Q: The target is a DUF4259 domain-containing protein: MGAWGVDTFDNDTACDWAASLEDYEDLSLVTSALQTAIDESEDYLNADVASAALAACEVIARLHGRFGARNSYTESVDEWVRAHPLVPDDSIVALALEAIDAVLGKHSELRQLWEEGDGNAAAWKQSVESLRRRVSG

The starting antibody Fv, with heavy (HC) and light (LC) chains each numbered sequentially, is: VH: QVQLVQSGAEVKKPGASVKVSCKASGYTFTKHGMHWVRQAPGQGLEWVGWIYPKNGVTFYAQKFRGRVTMTRDTSISTAYMELSRLRSDDTAVYYCARQRRRRSGGAFDYWGRGTLVTVSS VL: QAVLTQPPSVSGAPGQRVTISCTGSSSKIMGRVSVHWYQQLPGTAPKLLIYGNNERPSGVPDRFSGSKSGTSASLAITGLQAEDEADYYCQSEYFVLGINVFGGGTQLTVL

A model of the two together, with the target as the first chain:
Amino acid sequence: MGAWGVDTFDNDTACDWAASLEDYEDLSLVTSALQTAIDESEDYLNADVASAALAACEVIARLHGRFGARNSYTESVDEWVRAHPLVPDDSIVALALEAIDAVLGKHSELRQLWEEGDGNAAAWKQSVESLRRRVSG
Amino acid sequence: QVQLVQSGAEVKKPGASVKVSCKASGYTFTKHGMHWVRQAPGQGLEWVGWIYPKNGVTFYAQKFRGRVTMTRDTSISTAYMELSRLRSDDTAVYYCARQRRRRSGGAFDYWGRGTLVTVSS
Amino acid sequence: QAVLTQPPSVSGAPGQRVTISCTGSSSKIMGRVSVHWYQQLPGTAPKLLIYGNNERPSGVPDRFSGSKSGTSASLAITGLQAEDEADYYCQSEYFVLGINVFGGGTQLTVL
Repeated sequence: MGAWGVDTFDNDTACDWAASLEDYEDLSLVTSALQTAIDESEDYLNADVASAALAACEVIARLHGRFGARNSYTESVDEWVRAHPLVPDDSIVALALEAIDAVLGKHSELRQLWEEGDGNAAAWKQSVESLRRRVSG
Repeated sequence: QVQLVQSGAEVKKPGASVKVSCKASGYTFTKHGMHWVRQAPGQGLEWVGWIYPKNGVTFYAQKFRGRVTMTRDTSISTAYMELSRLRSDDTAVYYCARQRRRRSGGAFDYWGRGTLVTVSS
Repeated sequence: QAVLTQPPSVSGAPGQRVTISCTGSSSKIMGRVSVHWYQQLPGTAPKLLIYGNNERPSGVPDRFSGSKSGTSASLAITGLQAEDEADYYCQSEYFVLGINVFGGGTQLTVL
């Protein structure tokens, strides 16, 4: 399933992941997505896993009040964050930053697909780097 | 040689809790996820959840959320699963199982022998 | 929430080929999972036979093979032997959600 833009929620995988978040009231789905991407990055990081990890990073950034794009595709995450004002601790932030490194790393299918595409790789990387800054604070 | 040695059988009454241990050897404990899977008598396998031992990250199947807690002690390479508010349909063999290096590309390559937990009045 | 359907039983004679199916509820979901297969001999823990749809761990004979297409995955056993009599489980790994689901299991009888 393709992406319609370079931002985190501009694809079906991220949006489907975000819809599943409604079944949870803690960060377990978030940390599961982050850890899965980190584990896969040692061999082959599947693009859907990477997309879900970036969505998980957005939850962390938005819990800190650092929103990126806000539109119809982010509504479910933004509502979840409003309803669950959790404070991610330093270890969860570190996990998110490690996941971003994995998504940008050498085994990342998602990075490879953007780099092989029609000239949007730089914009995508800028979107991911913006997310990294919003996670780290 | 990878081994997962589980604690012995338990008999519990409804409403009690049980804590099963799984001691790992023959590999780097902190580099592999640990899963818990149960099997009721004459039934199939049912996934309970997992823990990543390095940092204690957990994820539980929805059926068990609120009743299960998975922990580990990295100094003795041991994972634990605690199930509370037991009912008779929790009677099962509980297995620990090691995930291959990769979570999504790996399966459970080594299993403990199982711990029978019997819940009866 | 995903359901994996396996036939309750299959049988074959020594030397024959059998297949065991593992069917998900939709091809979209099946396209997003890795399927693994386990053998469980009576009274023992499960043993990994196939991972990542079609990969064999070291020590598993090449007469065991796996495949995945559409809504279904399949375990094939050729050159059937008496010791293959066991229960077989598929497992899907919904890696974007971190959720694992087992099929109901298939009892293989060797005639």

A: Every structure and outcome here comes from computational prediction, with nothing measured in a lab.

Q: In the first round, does LC Phe95→Pro weaken or strengthen the grip?

A: It greatly strengthens the predicted grip, and this becomes the working design. In CDR-L3, phenylalanine rests against target Asn46 and Val49, while proline keeps only Val49. The gain may come from a stiffer loop or a better fit for the compact ring.

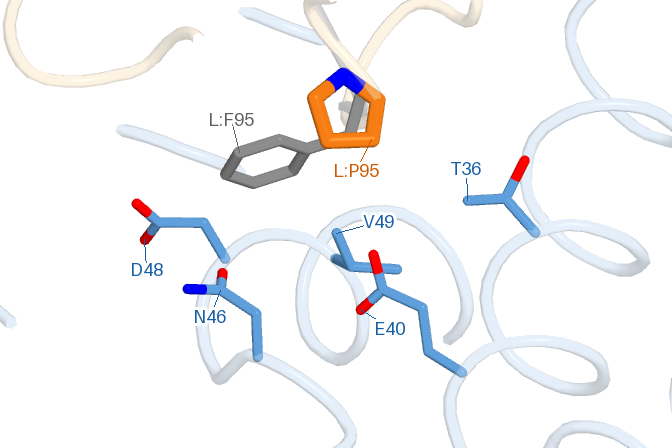
LC Phe95→Pro, with the old side chain gray, the new one orange, and target residues including Asn46 and Val49 blue. Throughout, dashed lines are the polar contacts of just the one model drawn; the text counts only contacts that most of the models share.

Q: What is the expected outcome of HC Thr58→Gln/LC Val96→Ile/LC Leu97→Val?

A: Probably much weaker binding, so the swaps are dropped. In CDR-L3, isoleucine adds target Thr13, Ala52 and a backbone hydrogen bond to Trp17, but the shorter LC Val97 loses Trp17. HC 58 only grazes the target either way. Crowding or lost packing could be responsible.

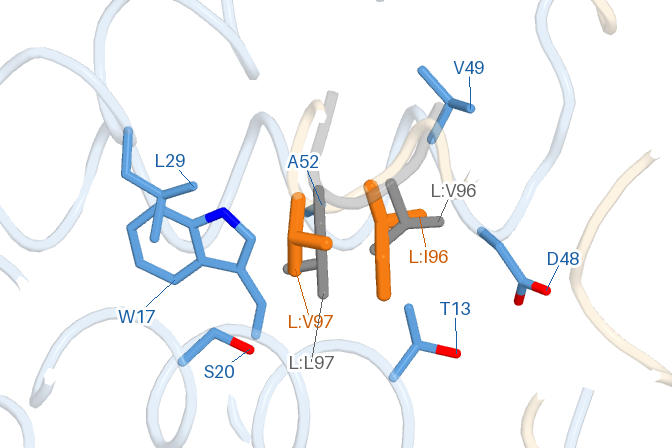
LC Val96→Ile/Leu97→Val near target Thr13, Trp17 and Ala52.

Q: Is LC Tyr94→Asp likely to harm binding?

A: No, it is predicted to help, and it joins the working design. Neither residue at this CDR-L3 position holds a steady contact with the target, so contacts leave the gain unexplained.

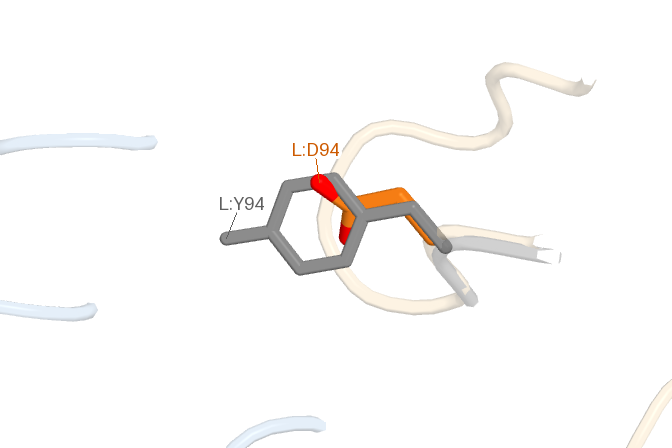
LC Tyr94→Asp, with no target residue close enough to draw.

Q: Does LC Lys28→Tyr tend to improve or spoil binding?

A: It badly spoils predicted binding, so lysine stays. This CDR-L1 lysine forms a salt bridge with target Asp16, which neutral tyrosine cannot replace. The variant has no reliable pose, so that explanation is an inference.

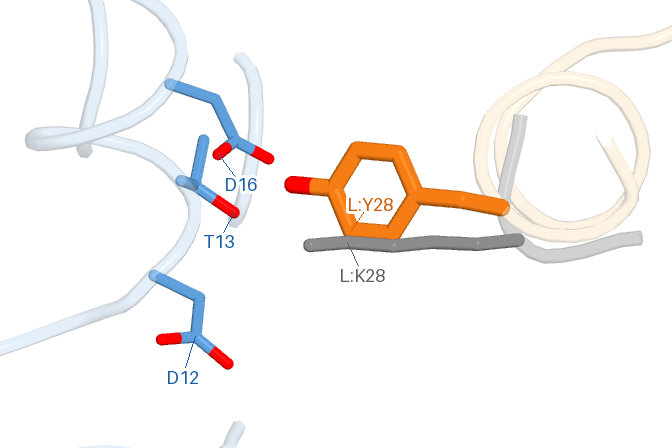
LC Lys28→Tyr laid onto the earlier pose, near target Asp12, Thr13 and Asp16.

Q: Does HC Arg103→Lys loosen or tighten the grip?

A: Neither: the modelled grip is essentially unchanged, and arginine remains. In CDR-H3, arginine brushes target Asp43, and lysine settles against it. Both are positive, which may make them interchangeable here.

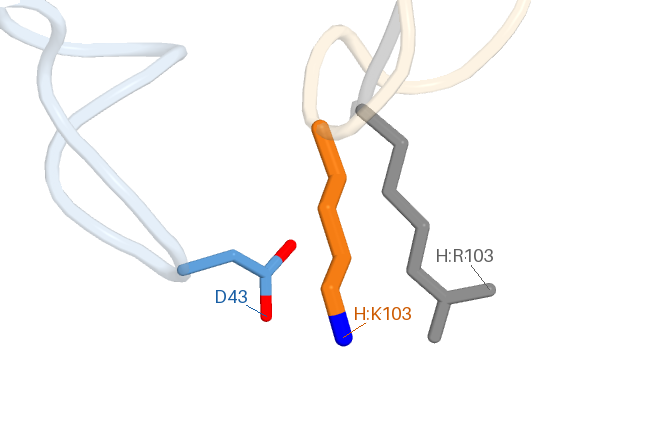
HC Arg103→Lys beside target Asp43.

Q: What is expected from LC Val96→Leu?

A: Binding is expected to fall sharply, so valine stays. Valine sits against target Thr13 and Asp48, whereas leucine meets Trp17 and Ala52. LC Leu97 gains target Ser20, but LC Pro95 loses Val49, suggesting that the longer side chain displaces the loop.

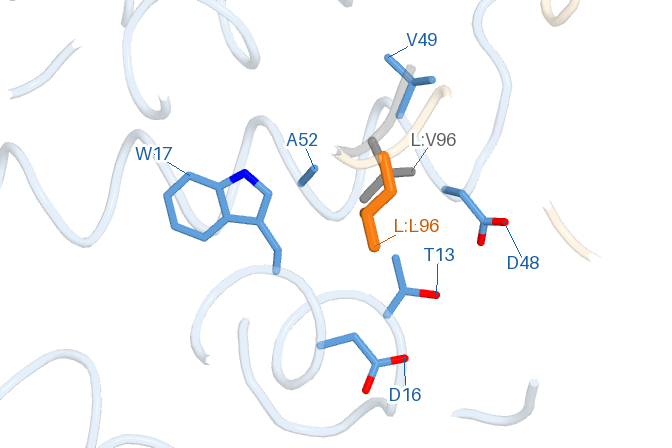
LC Val96→Leu among target Thr13, Trp17, Asp48 and Ala52.

Q: Is HC Arg103→Tyr likely to be harmful?

A: No, it is predicted to be neutral, and it is not adopted. The ring lies against target Glu42 and Asp43, where arginine only skims Asp43, and LC Val96 picks up Trp17. Apparently neither charge nor extra packing matters much at this position.

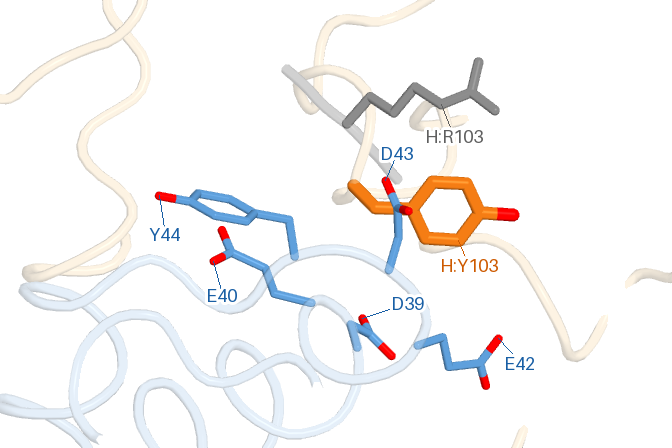
HC Arg103→Tyr near target Glu42, Asp43 and Tyr44.

Q: Does HC Tyr52→Asn/HC Arg102→Lys/LC Lys28→Asn improve or spoil binding?

A: It severely spoils computed binding and is discarded. HC Asn52 still touches target Gln35, and HC Lys102 keeps Asp39 while adding a salt bridge to Glu42. LC Asn28, however, loses the bridge to target Asp16. That echoes the tyrosine swap there, though this round cannot isolate the cause.

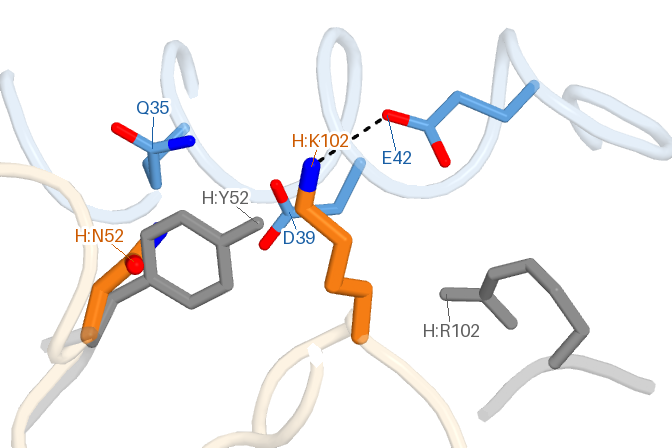
HC Tyr52→Asn/Arg102→Lys near target Gln35, Asp39 and Glu42, with the old binder laid onto the new pose.

Q: Does LC Val33→Asp weaken or strengthen the grip?

A: It weakens the predicted grip and is left out. Neither residue at this CDR-L1 site steadily touches the target. A charge might unsettle the loop, but the contacts give no answer.

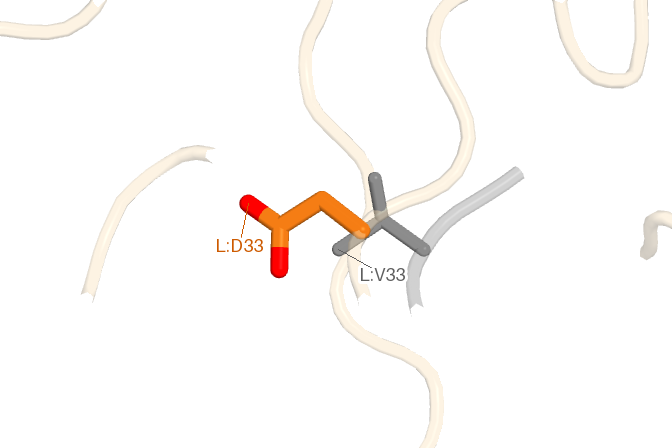
LC Val33→Asp, with no target residue within drawing range.

Q: What is the expected outcome of HC Tyr52→Phe?

A: Probably unchanged binding, so the working design keeps tyrosine. Both CDR-H2 rings lean on target Gln35. Phenylalanine also reaches Asp39, and LC Val96 gains target Trp17. The hydroxyl seems dispensable in this design.

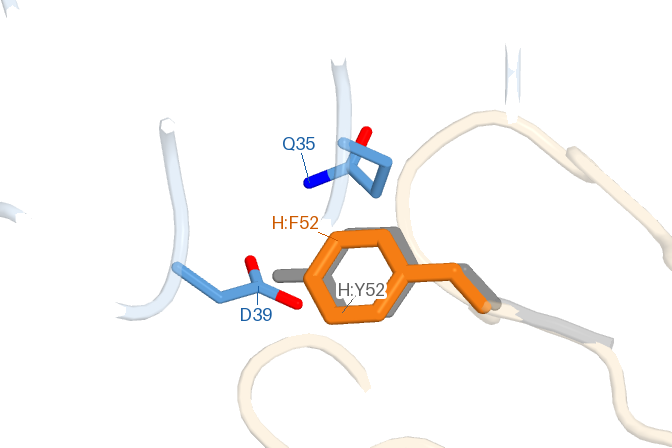
HC Tyr52→Phe beside target Gln35 and Asp39.

Q: Is HC Gly33→Ala/LC Val33→Ile/LC Glu93→Asp likely to hurt?

A: No, it is predicted to benefit binding, and all three swaps carry forward. None of these positions steadily contacts the target, before or after. Elsewhere, HC Arg101 gains a salt bridge to target Asp39, HC Val57 meets Gln35, and LC Leu97 meets Ser20. The loops may be better seated, but no single swap can take the credit.

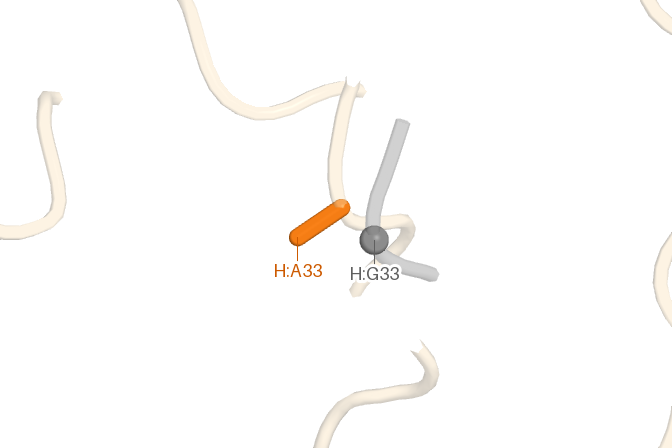
HC Gly33→Ala, with no target residue near enough to show.

Q: Does HC Trp50→Gln/Tyr52→Leu/Phe59→Met tend to improve or spoil binding?

A: It spoils modelled binding by a wide margin, so the CDR-H2 aromatics stay. HC 50 loses target Gln35 and hardly reaches Ser32, HC 52 loses Asp39, and HC 59 loses Ser28 and Ser32. Framework contacts with target Asp23 and Asp26 also vanish. Broad rings probably cover this helical surface better than flexible side chains.

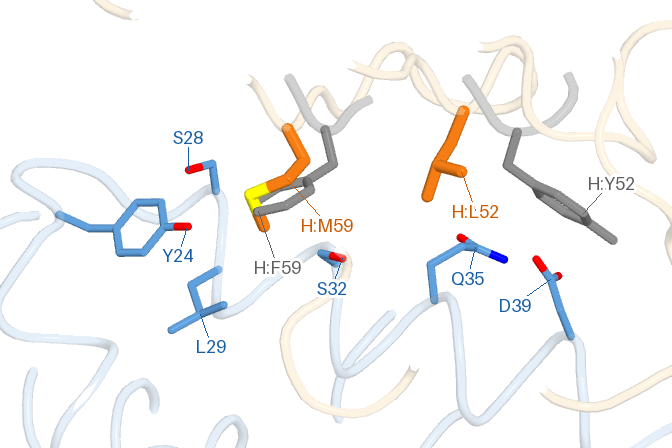
HC Tyr52→Leu/Phe59→Met near target Tyr24, Leu29, Ser32 and Gln35.

Q: Does HC Tyr52→Asn/HC Phe59→Thr/LC Val96→Phe weaken or strengthen the grip?

A: It greatly weakens the predicted grip and is set aside. The variant cannot be placed with confidence, so its contacts are unknown. It removes rings that cover target Tyr24, Leu29 and Gln35 and adds bulk where valine meets Thr13 and Asp48; either could hurt.

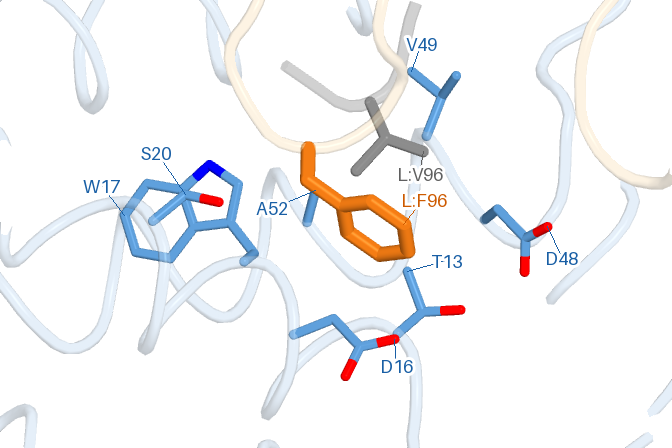
LC Val96→Phe laid onto the earlier pose, near target Thr13, Trp17 and Asp48.

Q: What is expected from HC Lys31→His/HC Ser104→Arg/LC Gly98→Tyr?

A: Much poorer predicted binding, so none is kept. LC Gly98 just brushes target Ser32, while tyrosine presses against Leu29, Ser32, Ala33 and Thr36. Meanwhile LC Leu97 loses target Trp17 and Ser20, and HC Arg101 loses its bridge to Asp43. Neither new HC residue makes steady contact. Tyrosine may wedge the loop away, though its effect is not isolated.

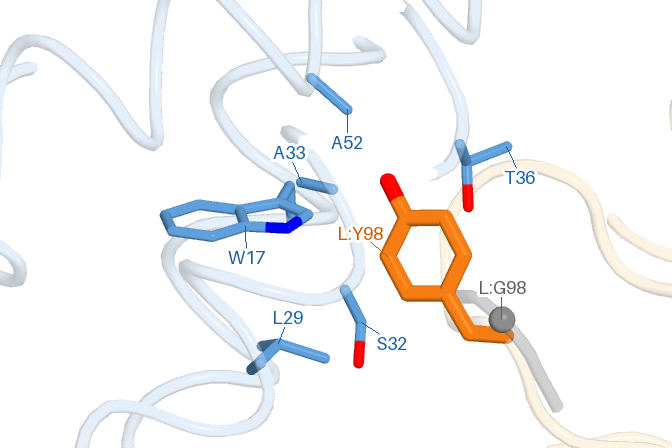
LC Gly98→Tyr near target Leu29, Ser32, Ala33 and Thr36.

Q: Is HC Arg101→Asn likely to be harmful?

A: Yes, it is predicted to harm binding, and arginine is retained. This CDR-H3 arginine forms salt bridges with target Asp39, Glu42 and Asp43 and hydrogen-bonds to the Asp39 backbone. Short, neutral asparagine holds none of these, which plausibly explains the drop. LC Leu97 also loses target Trp17.

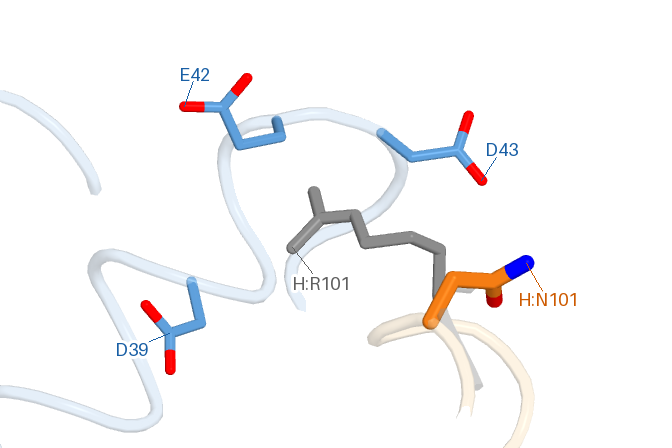
HC Arg101→Asn beside target Asp39, Glu42 and Asp43.

Q: Does LC Pro95→Asp improve or spoil binding?

A: It spoils predicted binding heavily, so proline stays. Packing against target Val49 gives way to a negative charge near target Glu40. Repulsion and a looser loop are both plausible causes.

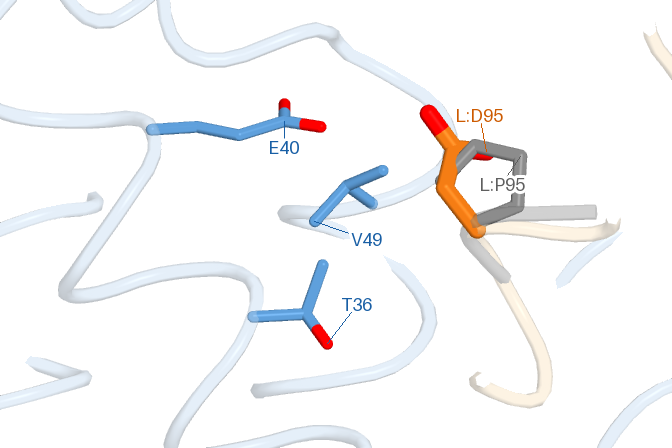
LC Pro95→Asp near target Thr36, Glu40 and Val49.

Q: Does HC Trp50→Ser/LC Val96→Asn/LC Leu97→His loosen or tighten the grip?

A: It loosens the computed grip drastically and is rejected. No dependable pose emerges. More polar residues replace those resting on target Ser32 and Gln35, Thr13 and Asp48, and Trp17 and Ser20, respectively, so lost nonpolar packing is a reasonable guess.

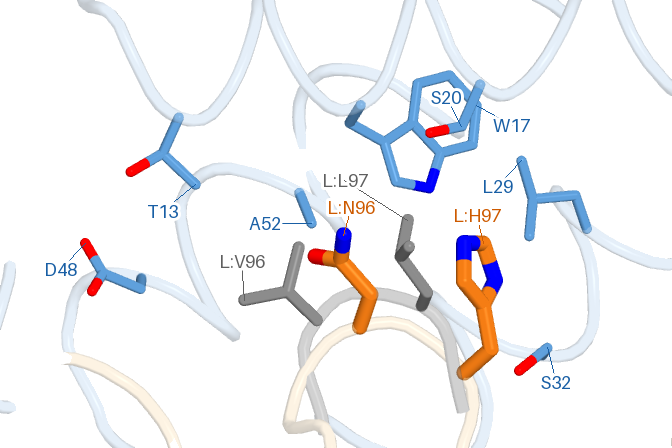
LC Val96→Asn/Leu97→His laid onto the earlier pose, near target Thr13, Trp17, Ser20 and Asp48.

Q: Which design is best overall?

A: The one carrying HC Gly33→Ala and LC Val33→Ile/Glu93→Asp/Tyr94→Asp/Phe95→Pro. It is predicted to bind far better than the start, with a confidently modelled interface.

Its sequence is: VH: QVQLVQSGAEVKKPGASVKVSCKASGYTFTKHAMHWVRQAPGQGLEWVGWIYPKNGVTFYAQKFRGRVTMTRDTSISTAYMELSRLRSDDTAVYYCARQRRRRSGGAFDYWGRGTLVTVSS VL: QAVLTQPPSVSGAPGQRVTISCTGSSSKIMGRISVHWYQQLPGTAPKLLIYGNNERPSGVPDRFSGSKSGTSASLAITGLQAEDEADYYCQSDDPVLGINVFGGGTQLTVL

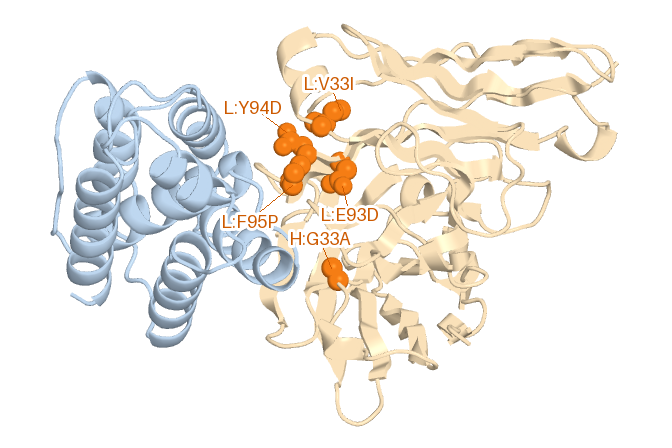
The final complex, with the target pale blue, the binder pale orange, and side chains that differ from the start as orange spheres.

Q: What does this target want from a binder?

A: The predictions favor aromatic rings at HC 50, 52 and 59, along the target stretch from Tyr24 to Asp39, with tyrosine or phenylalanine serving at HC 52. HC Asn55 and Val57 add contacts at target Gln35.

They also favor long, positive side chains facing the target's acids: HC Arg101 at Asp39, Glu42 and Asp43, and LC Lys28 at Asp16. HC Arg65 pairs similarly with target Asp26, though no swap tests it, while HC 103 tolerates lysine or tyrosine.

In CDR-L3, they favor closely fitted nonpolar residues: LC Pro95 on target Val49, LC Val96 on Thr13 and Asp48, and LC Leu97 on Trp17 and Ser20. Swaps without direct contact can help too.

They disfavor aspartate at LC 95 or LC 33, extra bulk at LC 96 and possibly LC 98, and removal of the CDR-H2 rings or the charges at HC 101 and LC 28. Added contacts alone do not ensure better predicted binding.